# Fitting an antibody to a thioredoxin-like surface

How does an antibody cover exposed aromatic rings while also satisfying the acids, amides and backbone groups around them? Burying a ring is usually favorable, but a polar group stripped of water needs a new partner. That is the problem posed by this target, a thioredoxin-like fold domain-containing protein from Bacillota.

Target sequence: MTELLYFRLNNCPYCRQAEKYLEELTEENPGYKSISIRYIDEDRQTELANSFDYWYVPCFFLRDKKLHEGAASKRDIKAVLDAADREISKTTAPSAR

Starting antibody Fv: VH: EVQLVESGGGLVQPGRSLRLSCTASGFTDDKYLMSWVRQAPGKGLEWVAEIFKPKKKIHTEYAESVKGRFTISRDDSKSIVYLQMNSLRTEDTALYYCTRSLPYAYDPDEEDDGDMGVWGKGTTVTVSS VL: DIQMTQSPSSVSASVGDRVTITCRASQSVTDILNWYQQKPGKAPKLLIYAADELVSGVPSRFSGSGSGTDFTLTISSLQPEDFASYFCQQLYRFPRTFGGGTKVEME

Predicted starting complex, target first:
Amino acid sequence: MTELLYFRLNNCPYCRQAEKYLEELTEENPGYKSISIRYIDEDRQTELANSFDYWYVPCFFLRDKKLHEGAASKRDIKAVLDAADREISKTTAPSAR
Amino acid sequence: EVQLVESGGGLVQPGRSLRLSCTASGFTDDKYLMSWVRQAPGKGLEWVAEIFKPKKKIHTEYAESVKGRFTISRDDSKSIVYLQMNSLRTEDTALYYCTRSLPYAYDPDEEDDGDMGVWGKGTTVTVSS
Amino acid sequence: DIQMTQSPSSVSASVGDRVTITCRASQSVTDILNWYQQKPGKAPKLLIYAADELVSGVPSRFSGSGSGTDFTLTISSLQPEDFASYFCQQLYRFPRTFGGGTKVEME
């Protein structure tokens, strides 16, 4: 199961902004709801967060691939969702030829 | 009330060193990203360096113009951020500001983002023969 | 480095005037851009973040717009306390670069 990892901090203004964009984009395109997003609090899950190579939140990984690090525009968040969506499409059942 | 107070500026000759201090009153600076920004006389603002402790590990970034000469550091026990400036040049002449830019520890029940972008009044560094 | 070019470098204006200041990035910074006000002898003050988000307590006569490479700060009706220098800063990529500033002065 492809899972989008989202590293964040409570009360981070840029994280709140990224979460607002996630909500807006999902409302605009409900297809994004099929993306499993794992919210990881950097200050509560510090050991897990330190296993990933990043410094700035918000930060998104798809498996071990960093998709975005730091302050994020709505376009950045859409690109993250689109990248995750492409990976879900790759895991669909094999083609019957 | 959040205040940042810079100190340690002065008049020095090229090639000499200075250490700037930024004391944060009213909060611990280990929760925030702290930066140094400078302004040469009659010029614009230049970001110099930043330091914070993501995931409990020190992380720093530097402007290319100061990399290798300046070192930003912190003393968590005193809520002080330092800028060690070595091999000073005349182009380093500026008013140096300490700033805070990522206030993730503010009270979430207040819809006030006034804690973003807190700046000190600056300390003057003059590098002249 | 992403260069930020502000224009004009200065503007003479009267109370009540509409003032528009522009900031151009050498490459896209999306909307990750701040505007600051700096009065003589004072520290800069954050006015706008994320290109168009007004900081609490900043008067509504200030507004920001733009994304990508072209940004504007507008003062809809200049007040006596608005005579100051204004700076943009991109925070999208390192180094976090500032524009050269625009001085708004009384004619």
């Amino acid at each position: 199961m492809t899972e989008l990892l989202y590293f964040r901090l409570n009360n981070c203004p840029y994280c709140r902004q990224a979460e607002k964009y996630l909500e807006e984009l999902t409302e605009e395109n409900p297809g994004y709801k099929s993306i499993s997003i794992r919210y990881i609090d950097e200050d509560r899950q510090t050991e897990l967060a330190n296993s990933f190579d990043y410094w700035y939140v918000p930060c998104f990984f798809l498996r071990d691939k960093k998709l975005h690090e730091g302050a994020a525009s709505k376009r950045d968040i859409k690109a993250v969702l689109d990248a995750a969506d492409r990976e879900i499409s790759k895991t669909t059942a094999p083609s019957a030829r | 009330e959040v205040q940042l107070v810079e100190s340690g500026g002065g008049l020095v000759q090229p090639g000499r060193s200075l250490r700037l201090s930024c004391t944060a009153s009213g909060f611990t600076d280990d929760k925030y990203l702290m930066s140094w920004v400078r302004q040469a006389p009659g010029k614009g603002l230049e970001w110099v360096a930043e330091i914070f402790k993501p995931k409990k590990k020190i992380h720093t970034e530097y402007a290319e113009s100061v990399k290798g000469r300046f070192t930003i550091s912190r003393d968590d026990s005193k809520s002080i951020v330092y800028l060690q400036m070595n091999s000073l040049r005349t182009e380093d002449t500026a008013l140096y500001y300490c700033t805070r830019s990522l206030p993730y520890a503010y009270d979430p029940d207040e819809e006030d983002d006034g804690d973003m972008g807190v700046w000190g009044k600056g300390t003057t560094v003059t590098v002249s023969s | 480095d992403i260069q930020m070019t502000q224009s004009p470098s200065s503007v003479s204006a009267s109370v009540g005037d509409r003032v528009t200041i522009t900031c151009r990035a050498s490459q896209s910074v999306t909307d990750i851009l701040n505007w600051y006000q700096q009065k003589p002898g004072k520290a800069p003050k954050l006015l706008i973040y994320a290109a168009d988000e007004l900081v609490s307590g900043v008067p509504s006569r200030f507004s920001g717009s733009g994304s990508g490479t072209d940004f504007t700060l507008t003062i809809s009706s200049l007040q006596p306390e608005d005579f100051a220098s204004y700076f943009c800063q991109q925070l999208y990529r390192f180094p976090r670069t500032f524009g050269g500033g625009t001085k708004v002065e009384m004619e």

All structures and binding outcomes here are predicted, and none is measured. The prefixes H: and L: mark the antibody's heavy and light chains, while target residues have no prefix. Numbering is sequential along each chain.

## Trial 1

What happens with I to D at position H:58 and Y to F at position H:104?

Result: By the model, the variant is less likely to bind than the starting design, which is retained. In CDR-H3, H:Y104 rests against L9 and C12, whereas phenylalanine meets P13. H:D58 only grazes W55, and neighboring H:K57 loses contact with N50. Either substitution could be responsible.

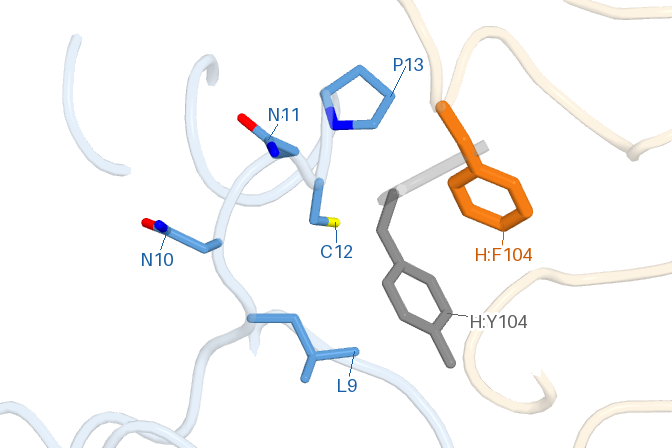
Y to F at position H:104 near L9, C12 and P13, with the old side chain gray, the new one orange and target residues blue. These views use one predicted model apiece and draw its polar contacts as dashes; some don't hold up in repeat predictions, and the text doesn't count them.

## Trial 2

How does the design respond to H to Y at position H:59 and R to K at position L:96?

Result: Predicted binding becomes far less likely, and both are dropped. H:H59 lies against W55 and Y56, while L:R96 brushes Y56. The variant cannot be placed reliably on the target, so its contacts offer no explanation.

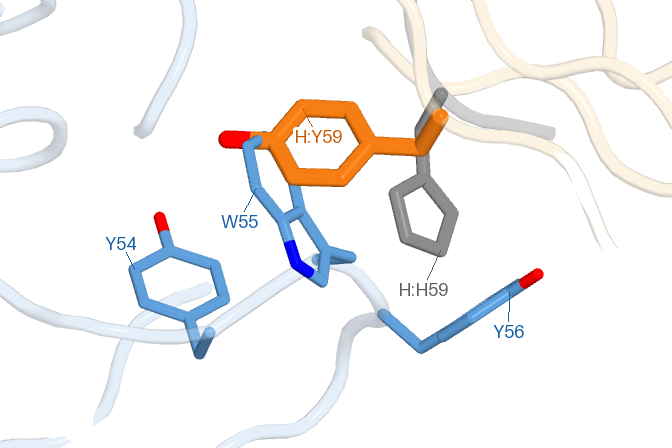
An overlay of H to Y at position H:59 beside Y54, W55 and Y56.

## Trial 3

What follows from K to G at position H:55 and Y to P at position H:104?

Result: The model finds this pair much less likely to bind, so the starting design stays. In CDR-H2, H:K55 touches E42, A49, N50, Y54 and W55 and hydrogen-bonds to the target backbone. Glycine removes that side chain, and proline removes the ring covering L9 and C12. Both losses plausibly matter, though no dependable pose emerges.

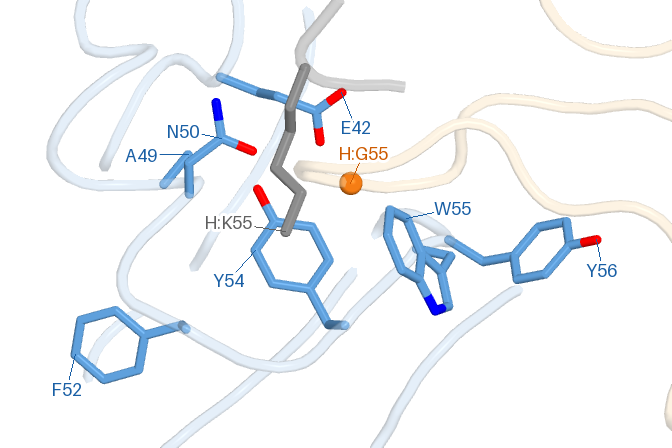
An overlay of K to G at position H:55 among E42, A49, N50, Y54 and W55.

## Trial 4

What about P to F at position H:54 with K to F at position H:55?

Result: Binding is far less likely in the prediction, and neither is kept. H:P54 originally sits against W55. Phenylalanine lacks both proline's backbone constraint and lysine's hydrogen-bonding tip, but without a trustworthy pose the cause remains uncertain.

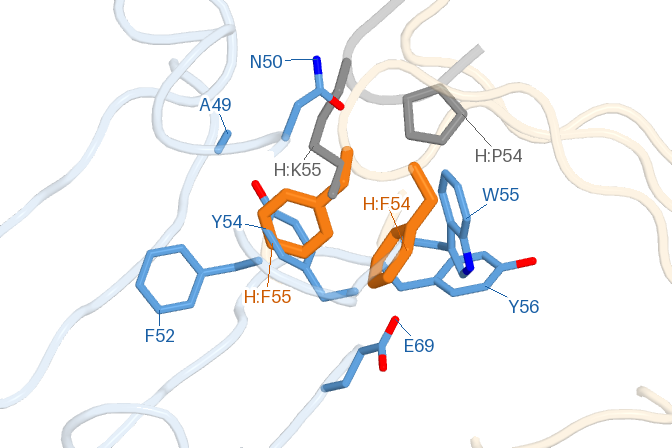
An overlay of P to F at position H:54 and K to F at position H:55 near N50, Y54 and W55.

## Trial 5

What happens with Y to F at position H:104 and A to M at position L:50?

Result: The variant is more likely to bind, by the model, and becomes the best design so far. In CDR-L2, alanine makes no lasting contact, but the longer, flexible methionine reaches Y14 and Q17. The H:104 ring moves from L9 and C12 to Y14. Since H:F104 also appears in trial 1, methionine is a tempting explanation, although it is never tested alone.

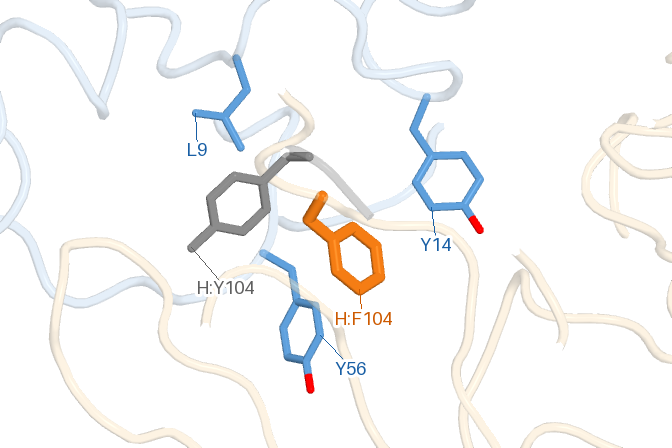
An overlay of Y to F at position H:104 with L9, Y14 and Y56.

## Trial 6

How do Y to F at position H:106 and Y to L at position L:92 fare?

Result: They leave the design less likely to bind in the model and are set aside. In CDR-L3, L:Y92 covers A71 and A72 and hydrogen-bonds to S73 and D76, while leucine keeps only A71. H:106 trades glancing contact with N10 and N11 for packing against P13, which apparently does not compensate.

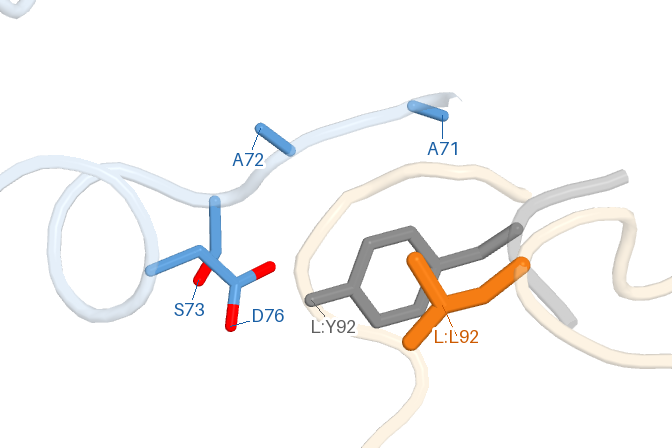
Y to L at position L:92 beside A71, A72, S73 and D76.

## Trial 7

What is the effect of D to N at position L:31 and I to V at position L:32?

Result: The predicted likelihood of binding is about the same, and the trial 5 design stays. Asparagine preserves the hydrogen bond to Q17, and valine still meets Y14 and A71. These CDR-L1 contacts seem to need neither the negative charge nor isoleucine's extra carbon.

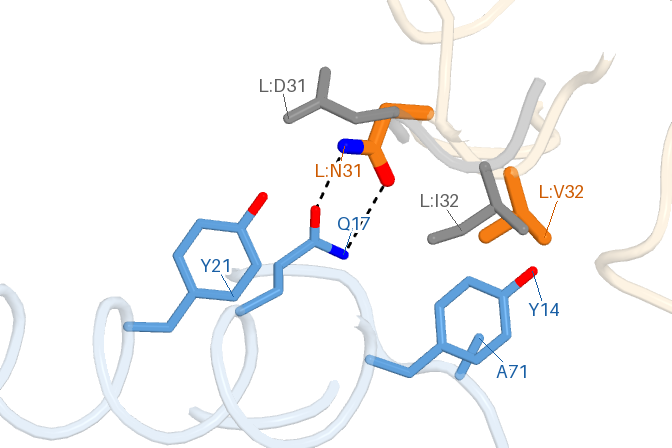
D to N at position L:31 and I to V at position L:32 near Y14, Q17 and A71.

## Trial 8

What comes of F to I at position H:52 and K to G at position H:55?

Result: The model rates binding far less likely, and the pair is discarded. H:I52 keeps Y56 and adds W55, but glycine gives up lysine's whole network, including hydrogen bonds to the backbone of A49, F52 and Y54. The antibody shifts, and H:K31 gains a salt bridge with D43. Losing the lysine anchor is the likelier cause.

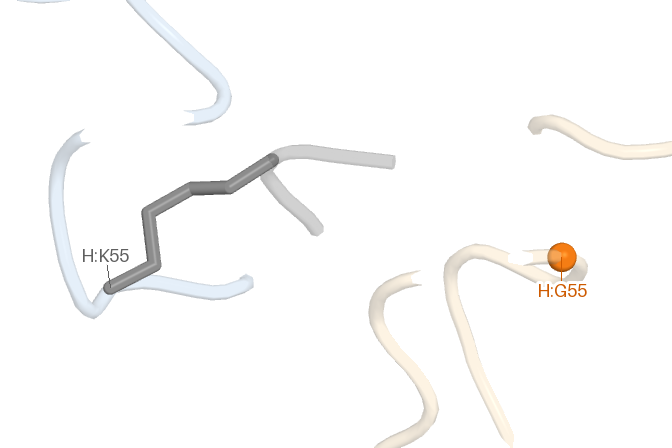
An overlay of K to G at position H:55, with no target residue near enough to draw.

## Trial 9

What about H to R at position H:59 with D to E at position L:31?

Result: This variant is much less likely to bind, by the model, and is not kept. Arginine still touches W55 but loses histidine's hydrogen bond to it and the packing against Y56. L:E31 adds a hydrogen bond to Y21, yet H:E50 loses its bond to Y56 and L:M50 leaves Q17. A loosened hold on Y56 may be the main cost.

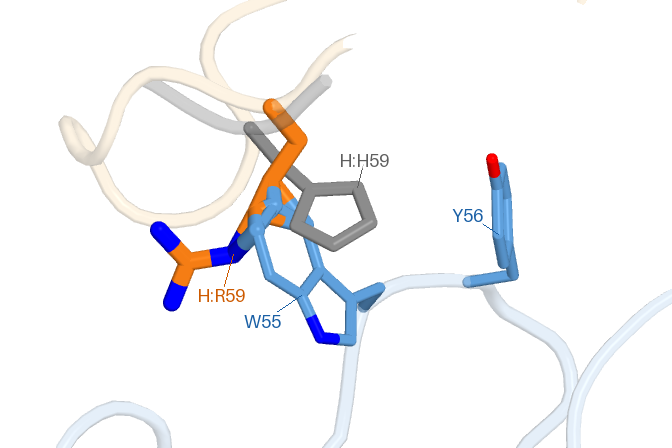
H to R at position H:59 beside W55 and Y56.

## Trial 10

How does the design respond to P to R at position H:103 and Y to F at position L:92?

Result: Predicted binding becomes more likely, making this the best design so far. Where proline has no stable contact, H:R103 lies along L9, forms a salt bridge with E42 and hydrogen-bonds to the backbone of W55. Arginine's hydrocarbon stem and charged tip appear well matched to this mixed patch, although H:K55 withdraws from E42 and A49. L:F92 gives up tyrosine's hydrogen bonds but covers A71, A72 and S73. The credit belongs to the pair.

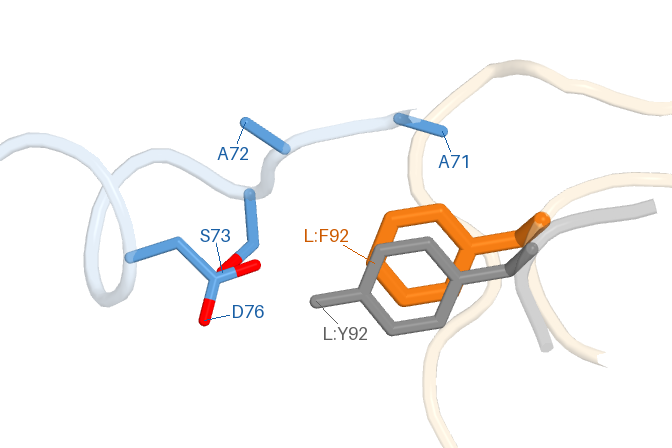
Y to F at position L:92 beside A71, A72, S73 and D76.

## Trial 11

What follows from F to I at position H:52 and P to D at position H:108?

Result: The model judges the variant more likely to bind, and both carry forward into the best design so far. Isoleucine touches W55 and Y56 just as phenylalanine does, and neither residue at H:108 engages the target steadily. The backbone of H:K57 gains a hydrogen bond to W55 as H:H59 loses one. These contacts do not readily explain the gain.

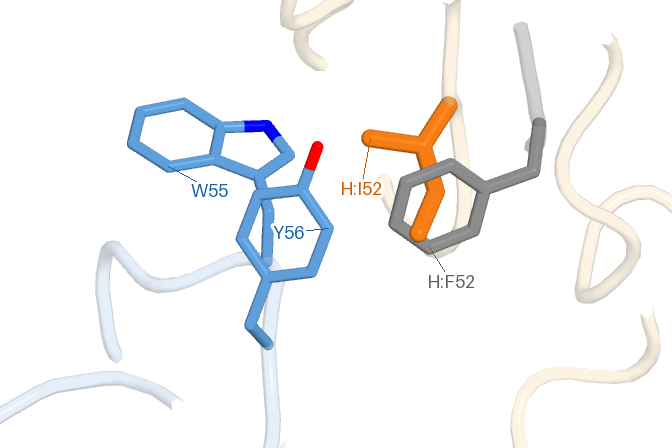
F to I at position H:52 beside W55 and Y56.

## Trial 12

What happens with K to D at position H:57 and F to V at position L:92?

Result: Binding is far less likely by the model, so both are dropped. H:D57 still touches W55, but it forfeits lysine's salt bridge with D53 and may repel that acid. Valine, probably too short, loses the ring's hold on A71, A72 and S73. H:F104 also leaves P13 and Y14.

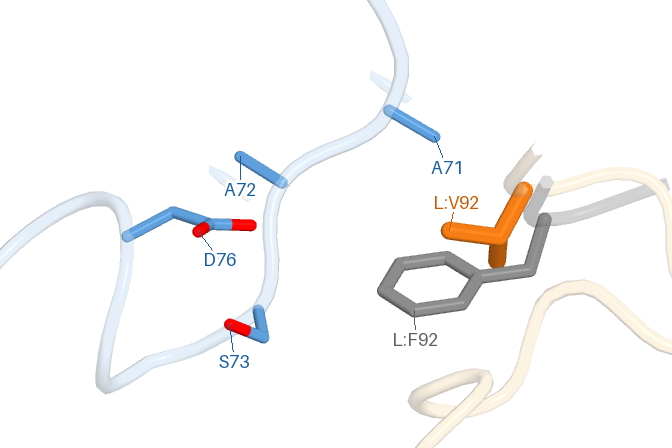
F to V at position L:92 with A71, A72, S73 and D76.

## Trial 13

How do H to Y at position H:59 and R to I at position H:103 fare?

Result: The design is predicted to be less likely to bind, and neither is adopted. Tyrosine preserves the packing against W55 and Y56. Isoleucine touches Y14 but surrenders arginine's links to L9, E42 and the W55 backbone, suggesting that a nonpolar side chain cannot do the same job.

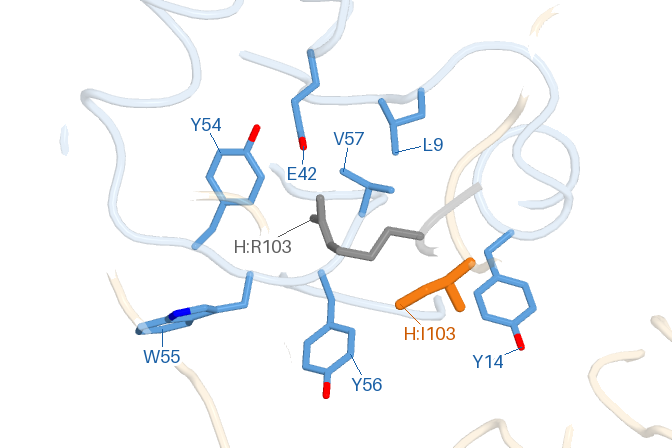
R to I at position H:103 among L9, Y14, E42 and W55.

## Trial 14

What is the effect of K to N at position H:31 and T to H at position L:30?

Result: In the model, binding becomes much less likely, and the pair is rejected. Either residue at H:31 merely skims D43. Histidine keeps threonine's contact with S73 but not its hydrogen bond to Q17. Elsewhere, H:I52 leaves W55, and hydrogen bonds from H:K57 to W55 and H:D115 to Y14 disappear, so the cost may be spread across the interface.

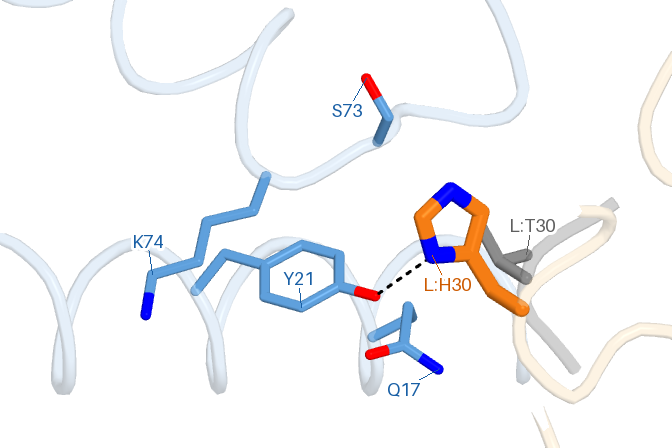
T to H at position L:30 near Q17, Y21, S73 and K74.

## Trial 15

What comes of K to Y at position H:55 and K to R at position H:57?

Result: The variant is about as likely to bind, by the model, so the trial 11 design stays. H:K55 by now packs only against N50 and Y54, and tyrosine keeps N50. H:R57 exchanges the D53 salt bridge for hydrogen bonds to the backbone of F52 and Y54, perhaps taking on a role H:K55 plays in earlier designs.

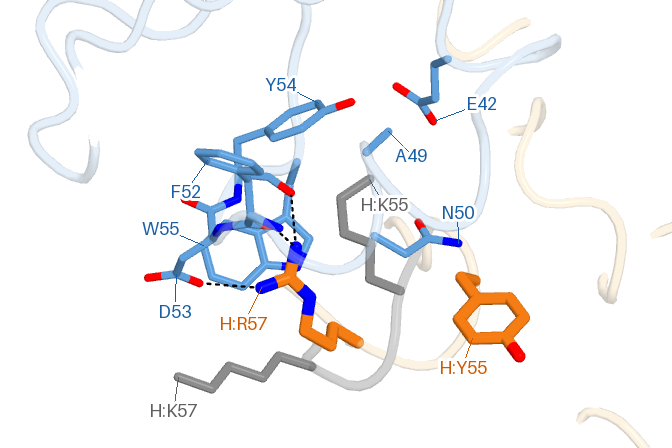
K to Y at position H:55 and K to R at position H:57 near N50, F52, D53 and Y54.

## Trial 16

What about K to Y at position H:55 with F to W at position L:92?

Result: The prediction makes binding far less likely, and both are set aside. H:Y55 meets T46 and N50, and tryptophan still covers A71, A72 and S73. However, L:T30 and L:I32 lose Q17, and H:D115 loses Y14. The larger ring may disturb its neighbors, or H:Y55 may be tolerated only alongside H:R57.

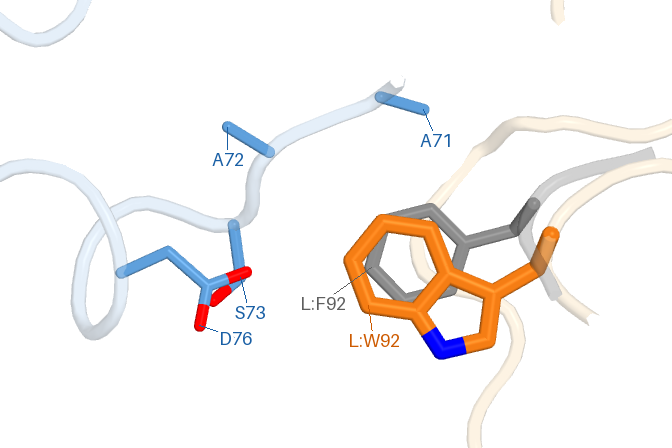
F to W at position L:92 beside A71, A72, S73 and D76.

## Trial 17

What happens with P to L at position H:54 and H to F at position H:59?

Result: This pair is less likely to bind, according to the model, and is not kept. Both new side chains preserve the packing against W55, and H:F59 retains Y56. CDR-H3 gains contacts with L9, P13 and V57, while H:K55 loses Y54, H:D115 loses Y14 and L:I32 loses Q17. The added nonpolar contact seems not to repay those losses.

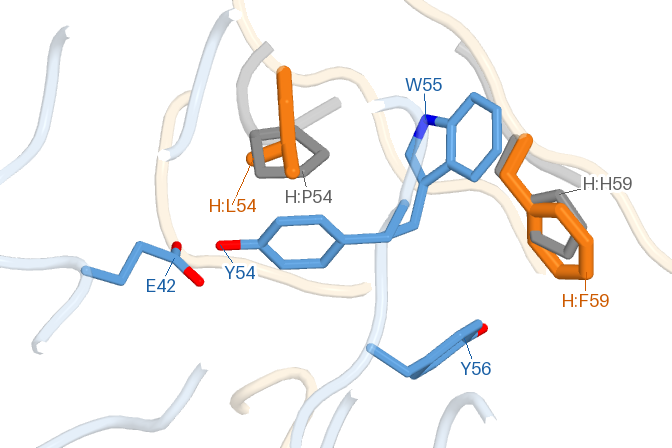
P to L at position H:54 and H to F at position H:59 near Y54, W55 and Y56.

## What this target wants from a binder

The best design overall comes from trial 11 and is far more likely to bind than the start, by the model. It carries H:F104 and L:M50 from trial 5, H:R103 and L:F92 from trial 10, and H:I52 and H:D108 from trial 11.

Final antibody Fv: VH: EVQLVESGGGLVQPGRSLRLSCTASGFTDDKYLMSWVRQAPGKGLEWVAEIIKPKKKIHTEYAESVKGRFTISRDDSKSIVYLQMNSLRTEDTALYYCTRSLRFAYDDDEEDDGDMGVWGKGTTVTVSS VL: DIQMTQSPSSVSASVGDRVTITCRASQSVTDILNWYQQKPGKAPKLLIYMADELVSGVPSRFSGSGSGTDFTLTISSLQPEDFASYFCQQLFRFPRTFGGGTKVEME

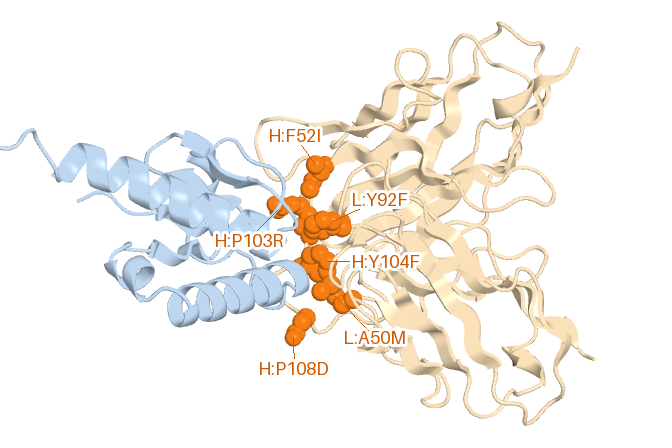
The whole final complex, with the target pale blue, the antibody pale orange and side chains that differ from the start as orange spheres.

Because substitutions come in pairs, preferences at single positions are inferences. Around W55 and Y56, the predictions favor packing from H:I52, H:P54, H:H59 and L:F94, with a hydrogen bond from H:E50. Beside these rings they favor long, positive side chains that can meet acids or backbone groups, as H:R103 does at E42 and H:K57 at D53.

Around P13, Y14 and Q17, the favored arrangement is nonpolar cover from H:F104, L:M50 and a branched residue at L:32, edged by hydrogen bonds from H:D115 and L:T30. A single aromatic ring at L:92 suits A71 to S73, while L:E53 and L:R93 pair with R16 and D76.

The predictions disfavor designs with glycine at H:55, an acid at H:57, isoleucine at H:103, histidine at L:30, larger replacements for H:H59, or an aliphatic residue or tryptophan at L:92. Overall, they favor covering the target's rings while keeping partners for the polar groups around them.